The starting design was a nanobody modelled against a metallopeptidase from Planctomycetia, its three binding loops and part of its framework lying across a patch of helices and strands.

Target sequence: MRTDILVLLLLLAGVSEVYSQNGQDRRNSATLEKIAIYQPNSNYRDVKLRGYTIRVNKLLMRGHAELYKQAVDVMDHQLFKIERVLTAEAIRKLQKVVIWLEYEEPHHPCAAYHPGRQWLVDNEMNPDKVKCVEISNAKNFVDWTISQPYMVLHEMAHAYHDQFLPKGFENVGVLKAFQTAIKAGQYQKVLRWNGQEVKHYSTTNQMEYFAEATEAYFGTNDYYPFIRPELELFDPGGARAVEAAWGLMKEK

Starting nanobody: QVKLEESGGGLVQAGGSLRLSCAASGSDFLKYDMGWFRQAPGKEREFVADISNKGDSTYYADSVKGRFTIYRDNYKNTVYLQMNSLKPEDTAVYYCNALNILLGKEYWGQGTQVTVSS

Here is the predicted structure of the unmutated complex.
């Protein structure tokens, strides 16, 4: 039992070579075909795009070039939209956040922000992704940004929240706005972009609350409130928290 | 448009060496990561090696690591593939490739035949 569990974990390291090998001994083949749990950093190519470092898996670039072309077009559009709505100071901070662009990394279906190194290690992912945004699936990124038009802003909001706000994810202003909104209960049933009434994703925790409110304030979200005037009427405390966090605290 | 012309293919005995060249013209060579692909009869075209536009990063298919070396001369607008310890399995048409990494657009040469005899 314990030995079988250890062998299963080693099999994760060799997953890409689990396929049939024409009658070859799998155990000997696994040793000969040593397979990393994640690809080494030398398999990535850094591309500068709008001042950001996009760390692209060469499997995507060289093995799936048409998909890579589509993904980089979408990323360029996503970063352009962010540039138009955030302050120059916020953009300079966000440009320090590396964006990993994978062909297909199975731990997440599309995009994630990785705040903690230990979680990456425990899940056998590349620990150098800590404090980075990851686009884990290029095809889903291309397809799903149609209905999630500010997906990159969402992940960058997590990065900003964690790295550039006082106390990170425990930021007092964001946490207070989140707790007030949850107590008021208005997010429990809202219109979604597909016409259904559902629980708003912002109810998950203060991190998703901040990211969702950021999308609504600066762009278009996939849940009501979708846009800034709706957010300001629906959750004025959330609107003010976003303004404070992103450095818009000024008056008229 | 970048135009690519391969040369240096031919017949070589197993265990031998060969150097392929690919001359680029018609565009700024420094825009492109350069690469080599190959296609054996009845098989899909497969990746062999690439080198970044500045020449500071290389990437190889597992089947050629340690035997093949890609390098580029940005003064001559040329990328090379040094192929050592050649095997019959390396027999293929070898294609030069230029990738505009910002646009994701690829350009291809017409290929050069490499044949490795036992």
């Amino acid at each position: 039992m314990r030995t079988d569990i250890l062998v299963l974990l080693l099999l994760l390291a060799g997953v890409s070579e689990v396929y049939s090998q024409n009658g070859q001994d799998r155990r000997n083949s696994a040793t000969l075909e040593k397979i990393a749990i994640y690809q080494p950093n030398s398999n990535y190519r850094d591309v500068k795009l709008r001042g950001y470092t996009i760390r692209v898996n060469k499997l995507l670039m060289r093995g799936h070039a048409e998909l890579y072309k589509q993904a980089v077009d979408v990323m360029d559009h996503q970063l352009f939209k962010i540039e138009r709505v955030l302050t120059a100071e916020a953009i300079r901070k966000l440009q320090k956040v590396v964006i990993w662009l994978e062909y297909e990394e199975p731990h997440h279906p599309c995009a994630a922000y990785h705040p903690g190194r230990q979680w990456l290690v425990d899940n056998e992912m590349n620990p150098d992704k800590v404090k980075c945004v990851e686009i884990s699936n290029a095809k889903n990124f291309v397809d799903w940004t149609i209905s999630q038009p500010y997906m990159v802003l969402h992940e960058m909001a997590h990065a900003y929240h964690d790295q550039f706000l006082p106390k990170g994810f425990e930021n007092v202003g964001v946490l207070k706005a989140f707790q007030t909104a949850i107590k008021a209960g208005q997010y429990q049933k809202v219109l979604r972009w597909n016409g259904q009434e559902v629980k708003h994703y912002s109810t998950t925790n203060q991190m998703e609350y901040f990211a969702e409110a950021t999308e609504a304030y600066f762009g278009t979200n996939d849940y009501y409130p979708f846009i800034r005037p709706e957010l300001e009427l629906f959750d004025p405390g959330g609107a003010r928290a976003v303004e404070a966090a992103w450095g818009l605290m000024k008056e008229k | 448009q970048v135009k690519l012309e391969e040369s240096g293919g031919g017949l070589v005995q197993a265990g031998g060496s060969l150097r392929l060249s690919c001359a680029a013209s018609g565009s700024d060579f420094l825009k492109y990561d350069m690469g080599w692909f190959r296609q054996a009869p009845g098989k899909e075209r497969e990746f062999v090696a690439d080198i970044s536009n500045k020449g500071d990063s290389t990437y190889y298919a597992d089947s050629v690591k340690g035997r093949f070396t890609i390098y580029r001369d940005n003064y001559k607008n040329t990328v090379y593939l040094q192929m050592n310890s050649l095997k019959p399995e390396d027999t293929a048409v070898y294609y030069c490739n230029a990738l505009n990494i910002l646009l994701g657009k690829e350009y291809w040469g017409q290929g050069t035949q490499v044949t490795v005899s036992s």

Numbering runs sequentially along each chain, not by an antibody scheme. All structures and binding outcomes here were computed, and none was tested by experiment.

Three basic target residues dominated the site. R45, on a strand, met the binder's D33, S52 and N53. Helical K58 met the binder's D50, S57 and Y59, while nearby R62 was surrounded by the binder's F37, F47, D50, N97 and L99. In CDR3, I101 rested against target V47 and M61. This was the first working design.

We begin with M34D + D50Y + G104I. M34 had grazed target R62, D50 had formed salt bridges to K58 and R62, and G104 had brushed A65, Y68 and K69. Following these substitutions, predicted binding was far worse than for the working design. No reliable complex emerged. Tyrosine cannot form those salt bridges, and position 34 usually faces a nanobody's core, where charge is costly; either could have contributed.

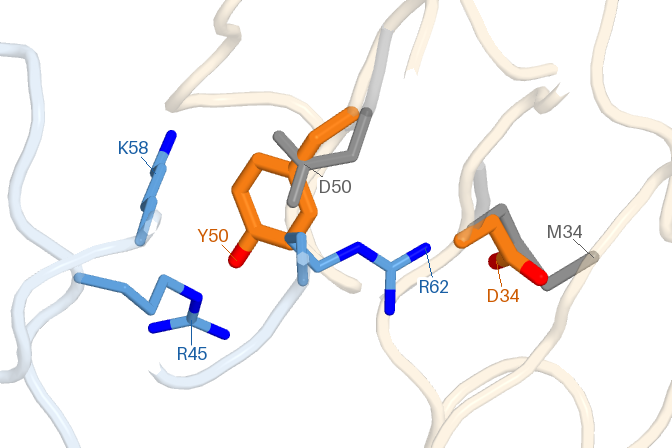
D50Y and M34D overlaid on the earlier pose near target R45, K58 and R62, with old side chains gray, new ones orange and target residues blue. Throughout, dashed lines are the polar contacts of just the one model drawn; some don't hold up in repeat predictions, and the text doesn't count them.

Next came N97E alone, at a CDR3 asparagine that had hydrogen-bonded to target R62. Think of it as a large downgrade to predicted binding. The model found no convincing placement. Glutamate beside arginine sounds attractive, but this enclosed spot probably suited a short, neutral partner.

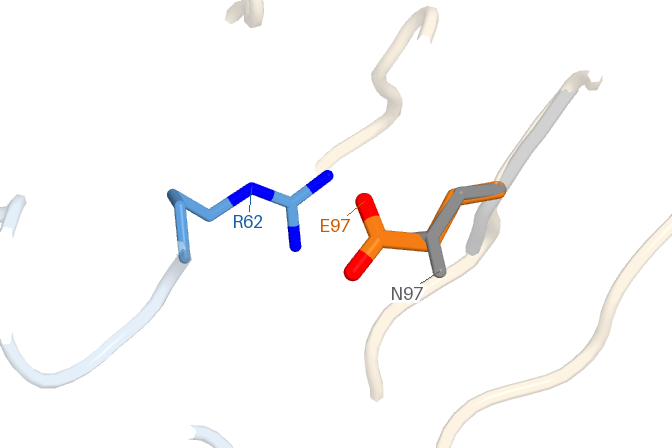
N97E overlaid on the earlier pose beside target R62.

M34Q + G35E changed two CDR1 residues that had only skimmed target R62. With them, the binder was predicted to grip far worse. Its position became uncertain. Such faint contacts explained little, though larger or more polar side chains here may have disturbed the nanobody itself.

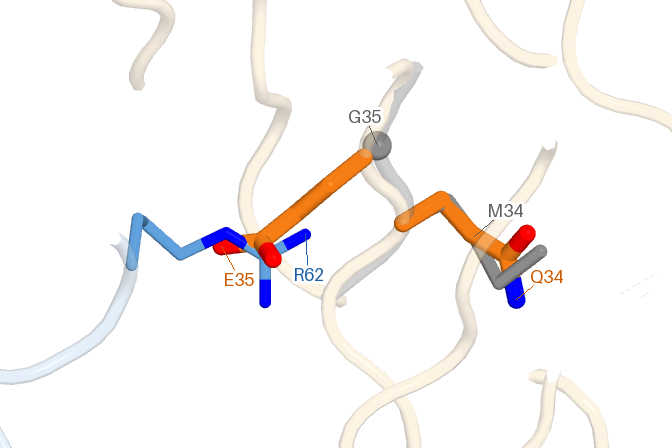
G35E and M34Q overlaid on the earlier pose near target R62.

D50E + N53D + L102T altered the bridge to target K58 and R62, a hydrogen bond to R45, and a leucine lightly touching V47, K48 and V72. The computed call: far worse. No dependable pose remained. Adding acid near a basic patch was evidently not enough, though no single substitution could be blamed.

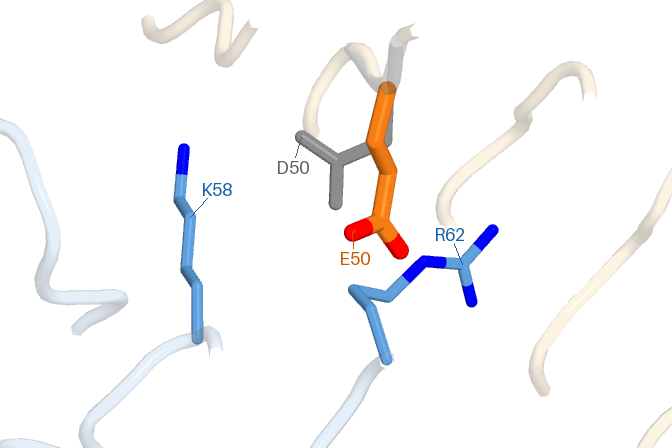
D50E overlaid on the earlier pose with target K58 and R62.

In D33Q + G104Q, the aspartate had been paired with target R45, and the glycine had lain near A65, Y68 and K69. Following this pair, the target was expected to be bound far less well. The complex could not be modelled with confidence, plausibly in part because glutamine lacks the charge for R45.

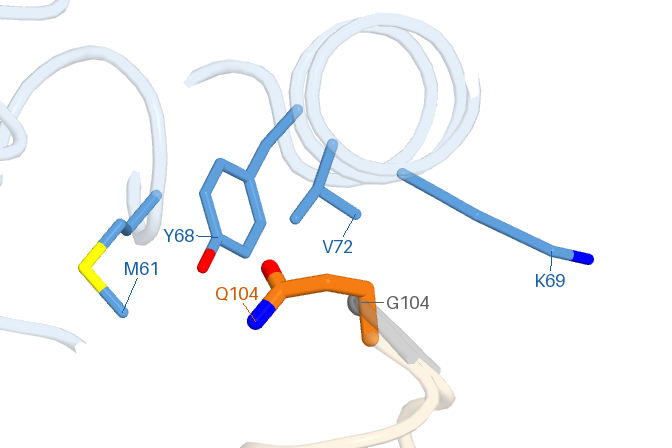
G104Q overlaid on the earlier pose near target M61, Y68, K69 and V72.

T58N replaced a CDR2 threonine in marginal contact with target S42 and K58. This amounted to a large predicted downgrade. The binder had no settled position, which the threonine's slight contacts did not explain.

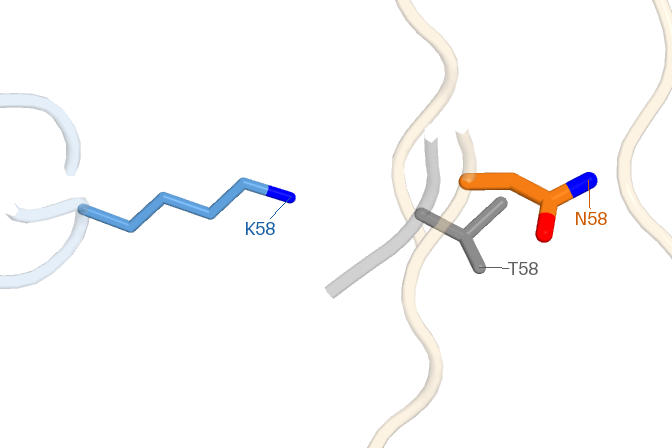
T58N beside target K58.

Then came I101L + G104S + K105E. I101 had leaned on target V47 and M61, its backbone hydrogen-bonded to Y68; G104 had grazed the helix around Y68, and K105 had no lasting partner. With these, the modelled grip was far poorer. No trustworthy pose was found. Losing isoleucine's branching or glycine's flexibility might have reshaped CDR3.

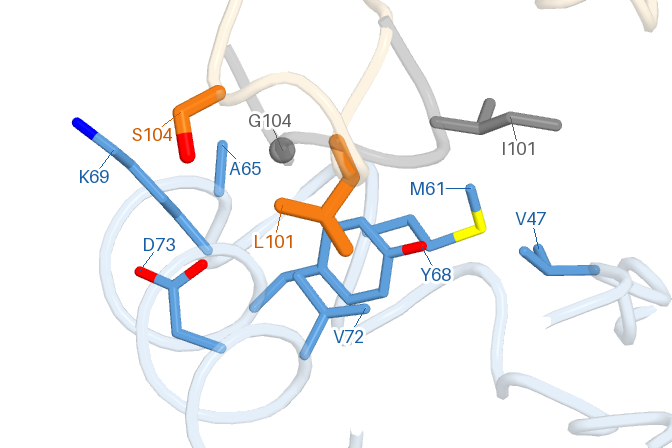
I101L and G104S overlaid on the earlier pose among target V47, M61, A65, Y68, K69, V72 and D73.

T58Y returned to the threonine at the edge of target S42 and K58. The prediction: far worse. Again the placement was unreliable. Since both a small amide and a large ring fared badly alone, threonine may have supported the local strand shape.

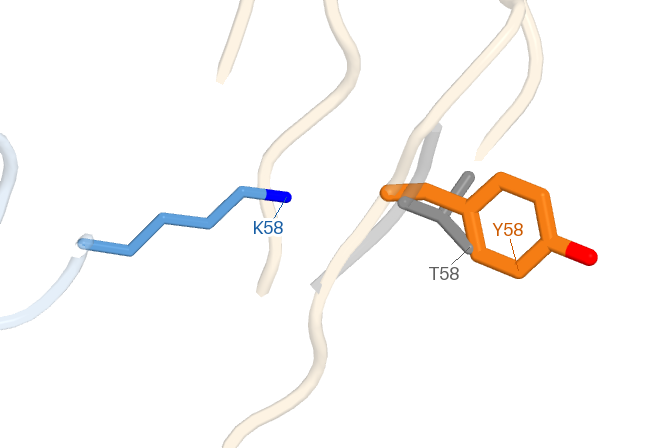
T58Y overlaid on the earlier pose beside target K58.

Y59N + N97M + G104L changed the ring lying against target N43 and K58, the hydrogen bond to R62, and the glycine near Y68. Following these, predicted binding was worse. The pose shifted: L104 settled against target A65, Y68 and K69, but N59 and M97 made no stable contacts. The binder's F37 and F47 left R62, and D50 lost K58. New CDR3 contacts apparently could not repay those losses.

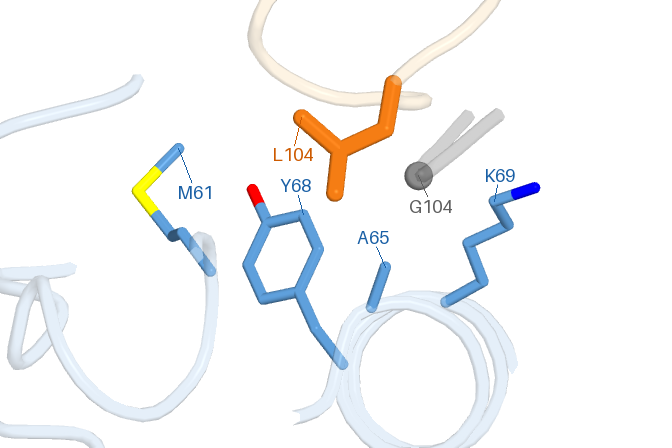
G104L with target M61, A65, Y68 and K69.

D50E + T58Q + Y59W involved three CDR2 residues that had all touched target K58, with D50 also holding R62 and Y59 meeting N43. Think of this as a downgrade in the model. E50 kept both salt bridges, Q58 lost contact, and W59 lay against R45 instead. Binder contacts from F47 to R62, S52 to R45 and S57 to K58 disappeared, suggesting that the bulkier set fitted less neatly despite gains in CDR3. Still, a pose survived without threonine at 58.

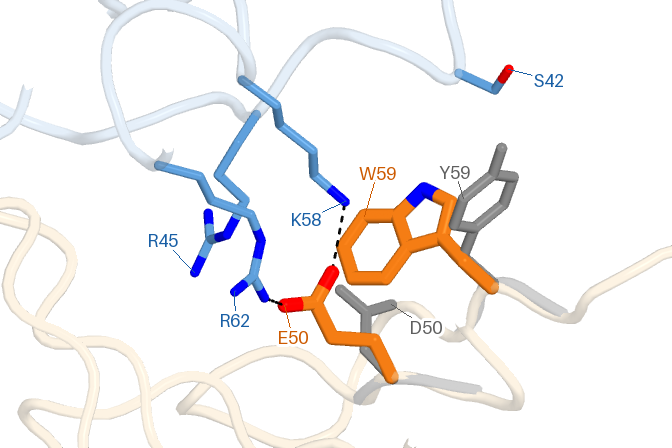
Y59W and D50E, with the old binder overlaid on the new pose, near target S42, R45, K58 and R62.

S52E changed a CDR2 serine that had rested against target R45. With it, the binder was predicted to grip better. E52 kept that contact and formed salt bridges to both R45 and K58, probably because glutamate had the length to reach between them. D50 gave up K58, while the binder's I101 reached R45 and E106 paired with R62. This became the working design.

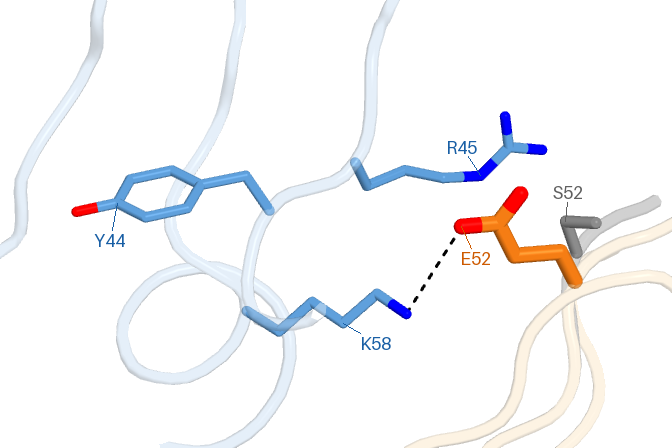
S52E with target Y44, R45 and K58.

On that background came I101V + L103K. I101 had touched target R45, V47 and M61, and L103 had brushed K69 and V72. The computed call: better. V101 let go of R45 but retained V47, M61 and the backbone bond to Y68, while K103 also came lightly against D73. Valine preserves isoleucine's branching, and lysine might have suited the nearby acid, but their contributions could not be separated. Both were carried forward.

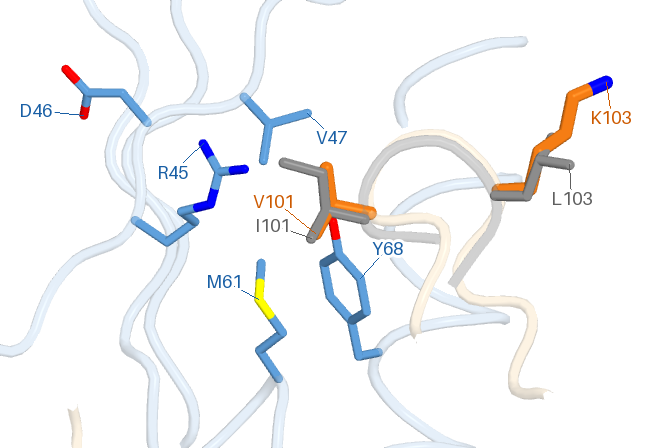
I101V and L103K with target R45, D46, V47, M61 and Y68.

In L30R + K105E + E106S, neither L30 nor K105 had a steady partner, whereas E106 had bridged to target R62. Following these substitutions, the target was predicted to be bound better. R30 and S106 stayed out of contact, and E105 just reached K69. Reversing the charge near that lysine may have helped, although K105E had also appeared in a poor combination, and the contacts did not really explain the gain. All three joined the working design.

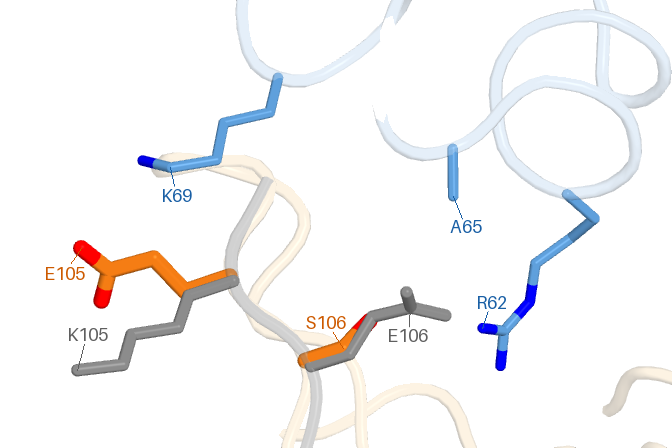
E106S and K105E near target R62, A65 and K69.

D33N + S57N altered the salt bridge to target R45 and a hydrogen bond to K58. Count this as a large downgrade to expected binding. No credible complex was obtained. As with glutamine earlier, an amide at 33 removed the charge, a likely cause, though neither replacement was tried alone.

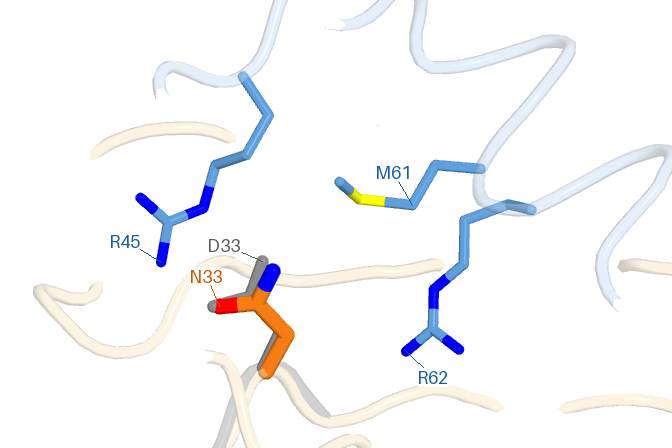
D33N overlaid on the earlier pose near target R45, M61 and R62.

N97Y + L99E + L102S changed the hydrogen bond to target R62, a leucine against M61 and R62, and another now against V47. With them, the predicted grip was far weaker. The pose was unresolved. A ring may have crowded R62, while the polar replacements removed hydrophobic cover.

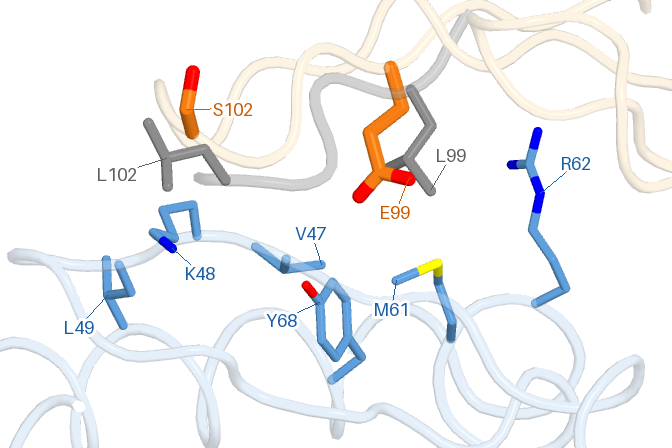
L99E and L102S overlaid on the earlier pose among target V47, K48, L49, M61, R62 and Y68.

For G35L + L102N + E105D, the old residues had respectively skimmed target R62, rested on V47 and grazed K69. The model's call: worse. D105 formed a salt bridge with K69, N102 stayed against V47, and L35 brushed M61 and R62. Despite other new contacts, binder S57 lost its bond to K58, Y59 left N43, and D50 no longer nestled against R62. Bulk at 35 may have displaced CDR2.

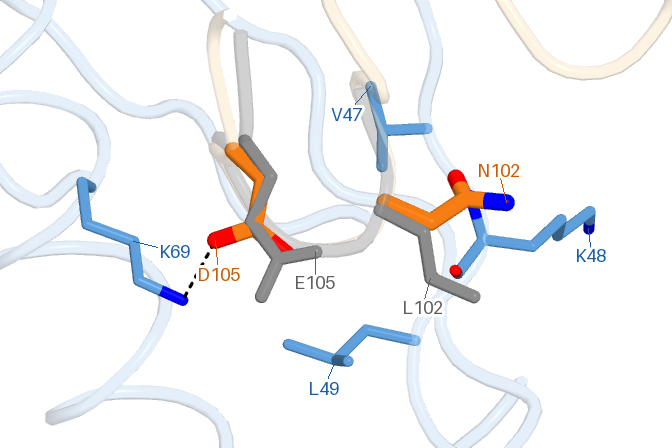
L102N and E105D with target V47, K48, L49 and K69.

The best design overall therefore carried L30R + S52E + I101V + L103K + K105E + E106S. It had a confidently modelled interface and was predicted to bind far better than the start.

Final nanobody: QVKLEESGGGLVQAGGSLRLSCAASGSDFRKYDMGWFRQAPGKEREFVADIENKGDSTYYADSVKGRFTIYRDNYKNTVYLQMNSLKPEDTAVYYCNALNVLKGESYWGQGTQVTVSS

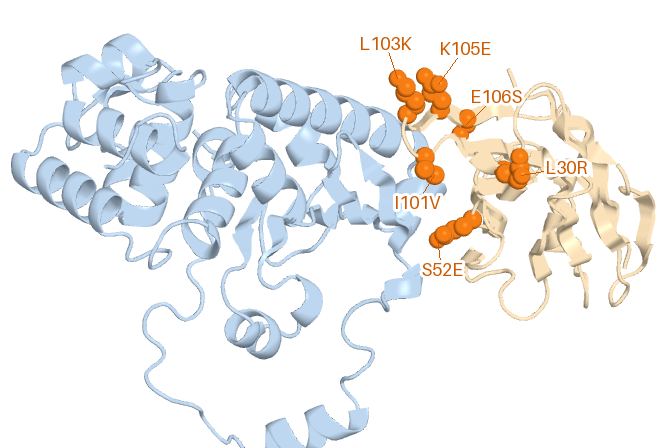
The whole final complex, with the target pale blue, the binder pale orange and side chains that differ from the start as orange spheres.

For this target, the predictions favor binder acids at 33, 50 and 52 facing its R45, K58 and R62, with E52 the only gain traced to a single substitution. Around them, they favor small, neutral hydrogen-bonding partners at N53, S57 and N97, aromatic support from F47 and Y59, and aliphatic L99, V101 and L102 over target V47 and M61. They argue against charge at 97 and replacing T58 and, less certainly because those substitutions came in groups, against neutralizing D33, changing M34 or enlarging G35 and G104. An extra salt bridge at the rim did not appear worth loosening the central contacts.